Student: The target is the Obg domain of the GTPase Obg from Thermosipho africanus.

Target sequence: ADFIDRIVIYVKGGKGGDGSASFRHEKYVPKGGPDGGDGGNGGYVFLKANPNLSTLLSVSEKKKYIAENGENGKGKKMHGRNGKDVVIDVPVGTVVKDFETGEIIADLDKPGMVVCVARGGKGGRGNVHFKSSTMRAPKISERGFEGEERKLVLELKLL

Starting binder: GREREKEKLENEAKDAYREALIAQGEKQQAKGDTSEETQKQVQENLAEIEGKYAETKAQIEEKFQ

Modelled complex:
């Protein structure tokens, strides 16, 4: 039977959605006020200690785990939907290290532990947030932020 | 409208769920204890977090039927 006790994976949280720079479109009103909604947050990447796993084999089937981007904001102050998270099941006893630094990020030594290894990016603000007494119809909005990006070493403790 | 409110509430529920998972994970990383009692508590805490998120989602769906 296949047994894998050490792998390297790439994880990335989803990008936040962009905020919208839209305006209300009303009959007989030449310039409607801003109505752009915020982008949703990107999805997060988690690892979960699953006591029913004894090898990293299932994790090794994919080398890259990228969570869903948040949706862009829309008109009518509609916020974009948050992106879906990714949950990677690993055996109890898996140690997570940063590939670049070798620093131990987490030790999943208890069944059911869940740790975040890449946060999703924050959604950008829509143009409604920039309305002021001097800028009543702002044409600007924020872009969504990138999610965290990491390369991880997963090692299964066998002792 | 109603669709705007539903999306906002769904996002808020998801954000709260994520923060609960992160906080619990940080708490469990701070403990070196792997006793059977602690292991059981970890699993119970996770089930509680998952249950609350599912309940909140169901309440949102009911509100906006």
């Amino acid at each position: 039977a296949d047994f894998i006790d050490r792998i390297v994976i790439y994880v990335k949280g989803g990008k936040g959605g962009d905020g919208s720079a839209s305006f209300r479109h009303e009959k007989y009103v030449p310039k409607g006020g801003p109505d752009g909604g915020d982008g949703g947050n990107g999805g997060y990447v988690f690892l979960k200690a699953n006591p029913n796993l004894s090898t990293l084999l299932s994790v090794s089937e994919k080398k890259k785990y990228i969570a869903e981007n948040g949706e862009n904001g829309k008109g009518k102050k509609m916020h974009g939907r948050n992106g879906k998270d990714v949950v990677i099941d690993v055996p109890v006893g898996t140690v997570v290290k940063d590939f670049e630094t070798g620093e131990i990020i987490a030790d999943l030594d208890k069944p059911g532990m869940v740790v975040c290894v890449a946060r999703g990016g924050k959604g950008g603000r829509g143009n409604v947030h920039f309305k002021s007494s001097t800028m009543r119809a702002p044409k600007i909005s924020e872009r969504g932020f990138e999610g965290e990006e990491r390369k991880l070493v997963l090692e299964l403790k066998l002792l | 409208g109603r669709e705007r409110e539903k999306e906002k509430l769904e996002n808020e529920a998801k954000d709260a769920y994520r923060e609960a998972l992160i906080a619990q994970g940080e708490k469990q990383q701070a403990k070196g204890d792997t006793s059977e009692e602690t292991q059981k508590q970890v699993q119970e805490n996770l089930a509680e977090i998952e249950g609350k998120y599912a309940e909140t989602k169901a309440q949102i769906e009911e509100k906006f039927q």

All structures and shifts in binding here are predictions, not measurements.

Were the binder to carry R4A/Q29T, how would it fare against the starting design?

Tutor: Likely far worse. In the binder's first helix, Arg4 hydrogen-bonds to the backbone of target Lys77, whereas Ala4 rests against Met78. Thr29 keeps Gln29's contact with target Ala106 but loses Met113, Val115 and a bond to the Asp107 backbone. Neither change can be blamed alone.

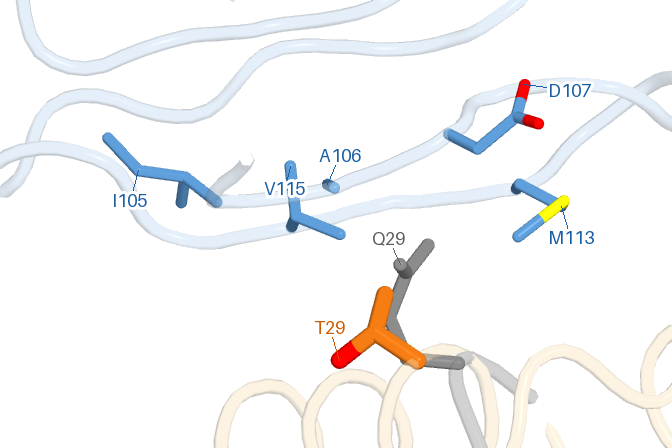
Q29T near Ala106, Asp107 and Met113, with the old side chain gray, the new one orange and target residues blue. Dashes in these pictures mark polar contacts in a single prediction; the text counts only contacts that most of the models share.

Student: Would ordering R4A/E7Q give me a better binder than the start?

Tutor: Yes, a far better one is predicted, and both changes carry forward. Ala4 again meets target Met78. Binder Glu7 and Glu10 lose their salt bridges to target Arg81, while Gln7 lies against Met78 and Arg81. A neutral amide may suit this partly greasy patch better than a charge.

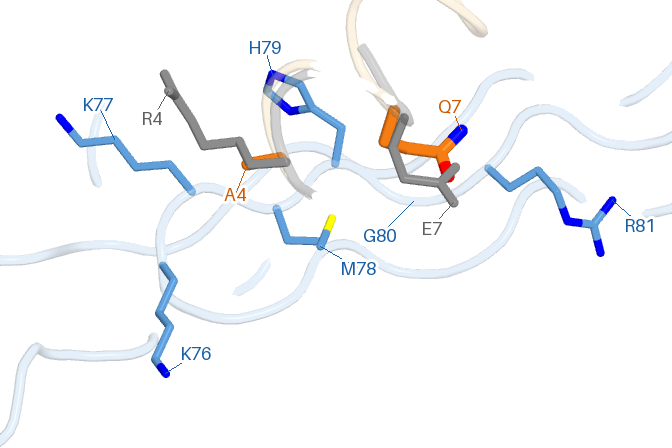
R4A/E7Q beside target Lys77, Met78 and Arg81.

Student: If the binder also carried I22F, would binding get stronger?

Tutor: No, it is predicted to weaken sharply. Ile22, in the first helix, nestles against Tyr44 and Cys116 on the target's strands. The ring may be too bulky there, but this variant cannot be placed reliably, so its contacts are unknown.

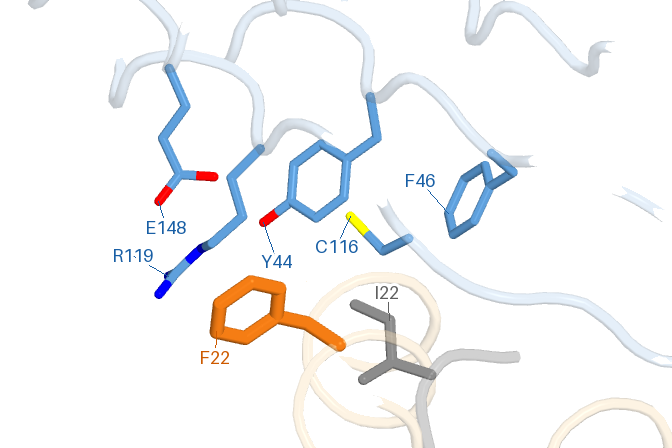
I22F near target Tyr44, Phe46 and Cys116.

Student: Would N11S be a step backward?

Tutor: Yes, predicted binding worsens greatly. Binder Asn11 hydrogen-bonds to the backbone of target Gly80 and Asn82. Ser11 bonds only to Asn82, and binder Gln7 and Lys8 lose their hold on the same loop. Serine is probably too short to replace the amide.

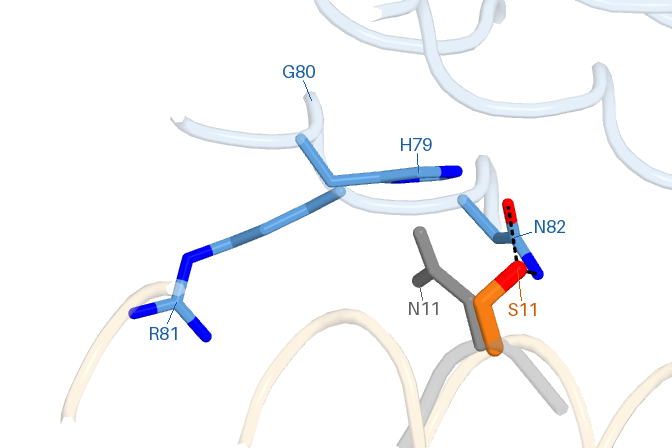
N11S beside target Gly80 and Asn82.

Student: How would D15H/Y17L fare against the best design so far?

Tutor: Likely worse. Binder Asp15 hydrogen-bonds to target Asn41 and Asn82, while His15 only grazes Asn41 and Tyr44. Neither tyrosine nor leucine at binder position 17 makes steady contact, so I suspect the lost bonds, though the changes are not separated.

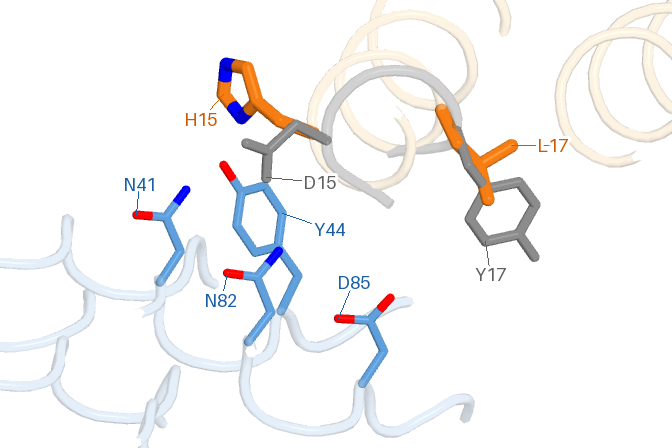
D15H/Y17L with target Asn41, Tyr44 and Asn82.

Student: Would adding only Q29T give me a better binder than I have now?

Tutor: No, an equivalent one is expected, so Gln29 stays for now. Thr29 still touches target Ala106, and the lost bond to Asp107 seems dispensable. This variant differs from the first only by E7Q, which points to binder Gln7 as the reason it fares so much better than that one.

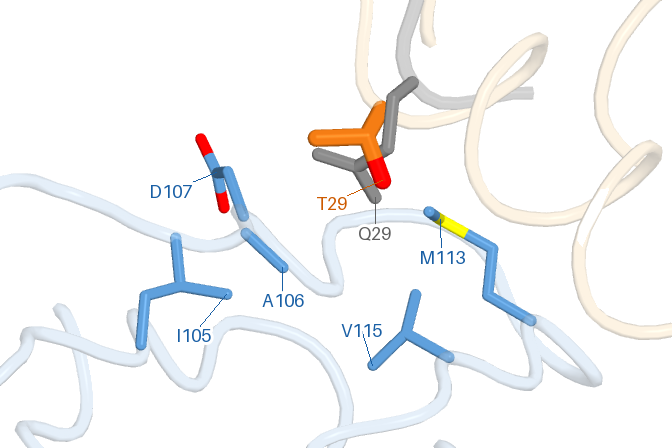
Q29T near target Ala106 and Asp107.

Student: With Q28D, would binding get stronger?

Tutor: Yes, slightly, in the prediction, making this the best design so far. Late in the first helix, Asp28 keeps Gln28's backbone bond to target Lys110 and its contact with Met113. Binder Leu46 gains Met113, while Asn11 loses a bond to target Asn82. Attraction between the new negative charge and Lys110 might help, although no salt bridge appears.

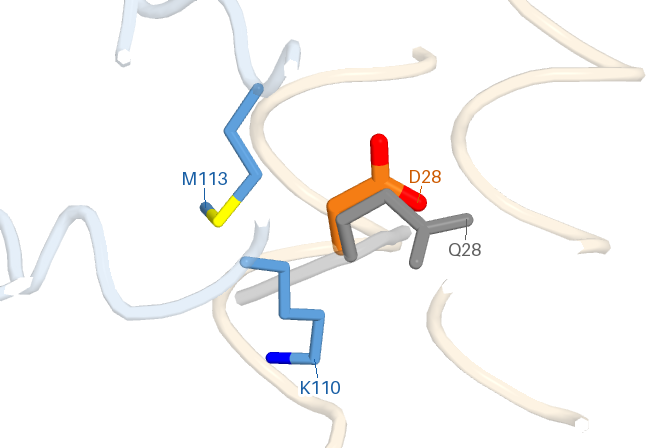
Q28D beside target Lys110 and Met113.

Student: Would I22Q/D28W set this binder back?

Tutor: Yes, computed binding is far worse. No dependable arrangement emerges to compare with Ile22 on target Tyr44 and Cys116, or Asp28 on Lys110 and Met113. A polar group on a hydrophobic patch could be responsible, as could a large ring replacing the charge.

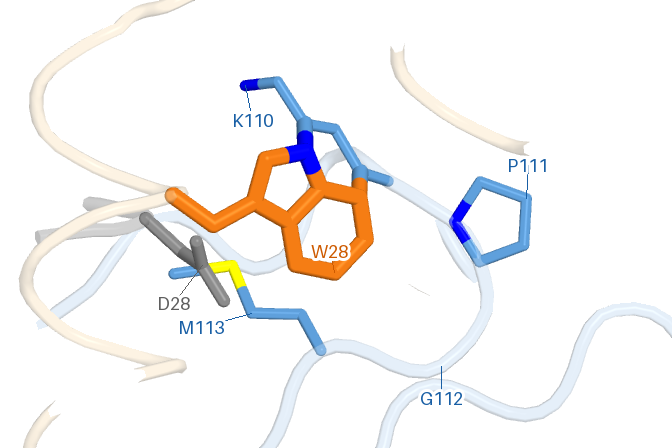
D28W near target Lys110 and Met113.

Student: Were the binder to carry E3D/V42N, how would it compare?

Tutor: Likely on par, so neither is kept. Either acid at binder position 3 merely brushes target Met78. In the second helix, Val42 leans on target Met113, whereas Asn42 skims Lys110 through Met113. Binder Leu46 loses contacts while Asn11 gains bonds to target Asn82, perhaps balancing out.

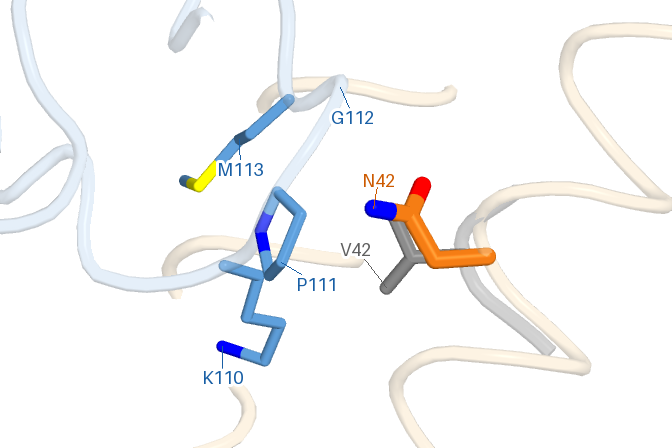
V42N beside target Lys110, Pro111, Gly112 and Met113.

Student: Would ordering A4Q/R18H get me a better binder?

Tutor: No, a worse one is predicted. Binder Arg18 lies on target Tyr44, bonds to the Gly83 backbone and forms a salt bridge with Asp85. His18 touches Tyr44 and Phe46 and hydrogen-bonds to Asp85, but lacks that bridge, and binder Glu19 loses its own to target Arg119. Gln4 adds a bond to the target's Lys76 backbone, though the lost charge pairs may count for more.

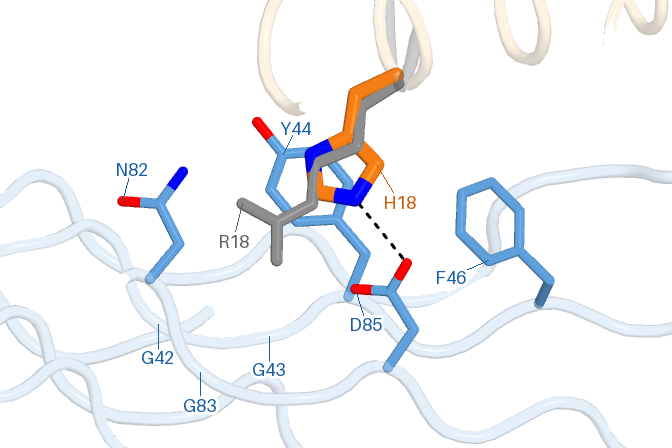
R18H among target Tyr44, Phe46, Gly83 and Asp85.

Student: If the binder carried Q29T/K31N, would it bind more strongly?

Tutor: Yes, modelled binding is slightly stronger, and both changes are kept. Thr29 holds target Ala106 but gives up Val115. In the binder's loop, Asn31 makes the same backbone bond to target Lys110 as Lys31 did. The contacts do not explain the gain, though removing a positive charge near Lys110 could ease repulsion.

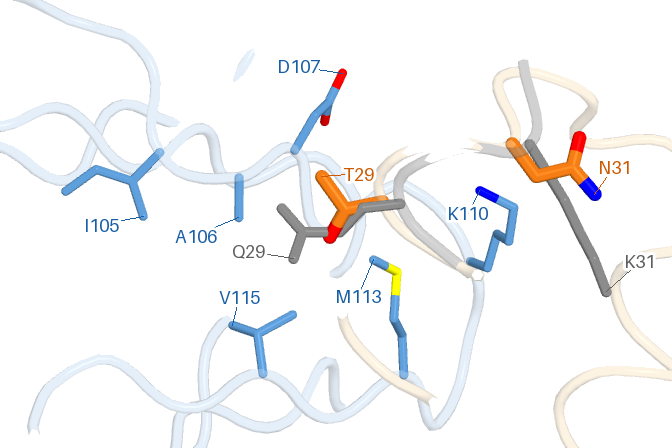
Q29T/K31N with target Ala106, Lys110 and Val115.

Student: Would N31Q/Q39M be a step backward?

Tutor: No, the prediction is more like standing still, and neither carries forward. Gln31 retains the backbone bond to target Lys110 and adds some packing there. In the second helix, Met39 sits on target Pro111 just as Gln39 does, so little changes at either site.

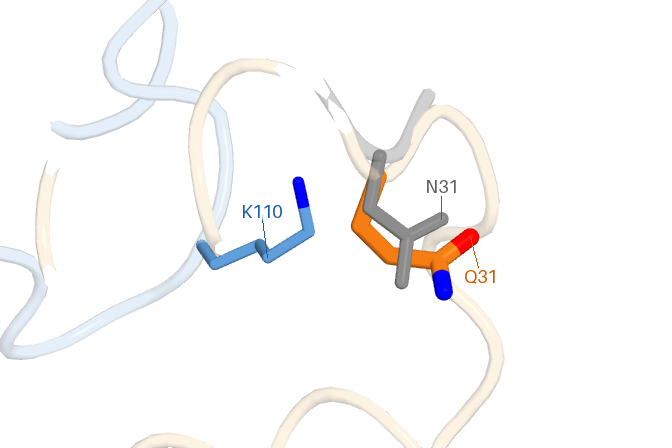
N31Q beside target Lys110.

Student: How would E3I/D28Y do relative to the best design so far?

Tutor: Likely worse. Ile3 still meets target Met78 and Tyr28 still meets Lys110 and Met113, so their contacts explain little. Binder Gln7 does lose target Met78, and position 28 loses its negative charge; either might contribute.

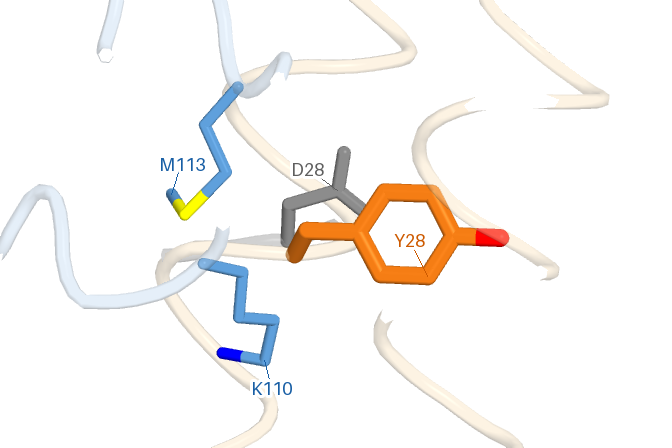
D28Y near target Lys110 and Met113.

Student: Would A4W/N11F be a better binder to order?

Tutor: No, it is expected to be worse. Trp4 makes only glancing contact where Ala4 rests on target Met78. Phe11 reaches target Asn41, His79 and Asn82, but its ring cannot make Asn11's hydrogen bond to the Gly80 backbone. Serine loses that bond too, which suggests it matters, although Trp4 may share the blame.

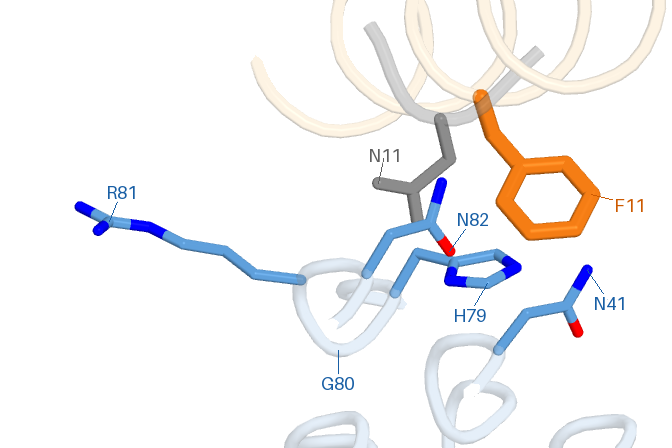
N11F among target Asn41, His79, Gly80 and Asn82.

Student: Would K8R/G32K strengthen binding?

Tutor: No, predicted binding stays about the same, so neither is kept. Arg8, long and positive like Lys8, also lies against target His79. Position 32, in the binder's loop, hardly reaches target Asp109 as either glycine or lysine.

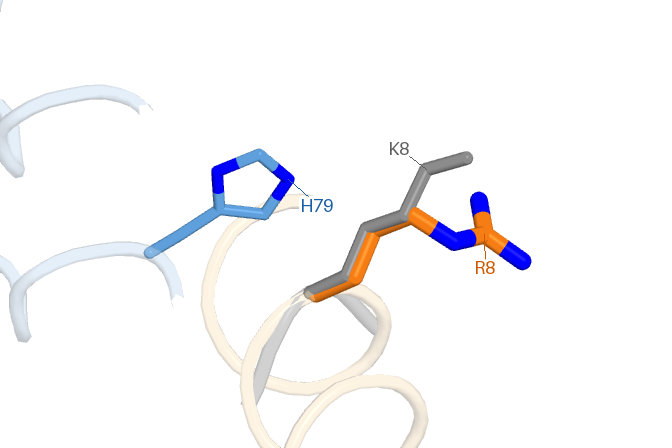
K8R beside target His79.

Student: Which design comes out best overall?

Tutor: The one carrying R4A/E7Q/Q28D/Q29T/K31N, which is predicted to bind far better than the start, with a confidently modelled interface.

Its sequence: GREAEKQKLENEAKDAYREALIAQGEKDTANGDTSEETQKQVQENLAEIEGKYAETKAQIEEKFQ

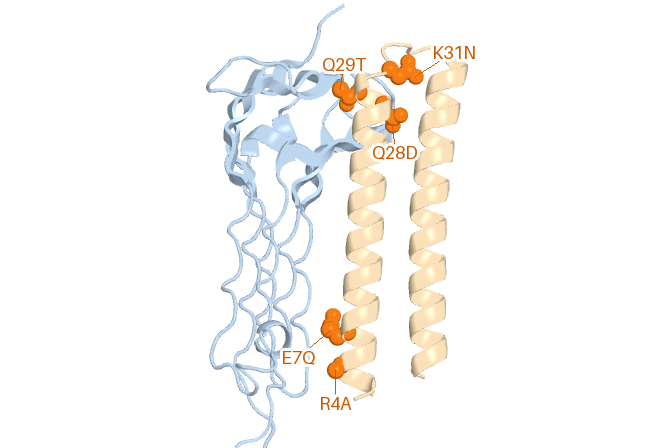
The final complex, with the target pale blue, the binder pale orange and side chains that differ from the start as orange spheres.

Student: What does this target want from a binder?

Tutor: The predictions favor a first helix that combines polar bonds with a compact hydrophobic contact. Binder Asn11 and Asp15 offer short hydrogen-bonding groups to target Gly80, Asn82 and Asn41. Binder Arg18 and Glu19 pair with target Asp85 and Arg119, while binder Leu21 and Ile22 cover target Phe46, Tyr44 and Cys116.

Near target Met78 and Arg81, they favor neutral Gln7 on the binder, accompanied by small Ala4. Near target Lys110, they lean slightly toward binder Asp28 and the Thr29/Asn31 pair. Binder positions 8, 32, 39 and 42 tolerate the replacements tried.

They argue against phenylalanine at binder position 22 and serine at 11. With less certainty, because these changes come in pairs, they also discourage histidine at 15 or 18, glutamine at 22, and large aromatic rings at 4, 11 or 28.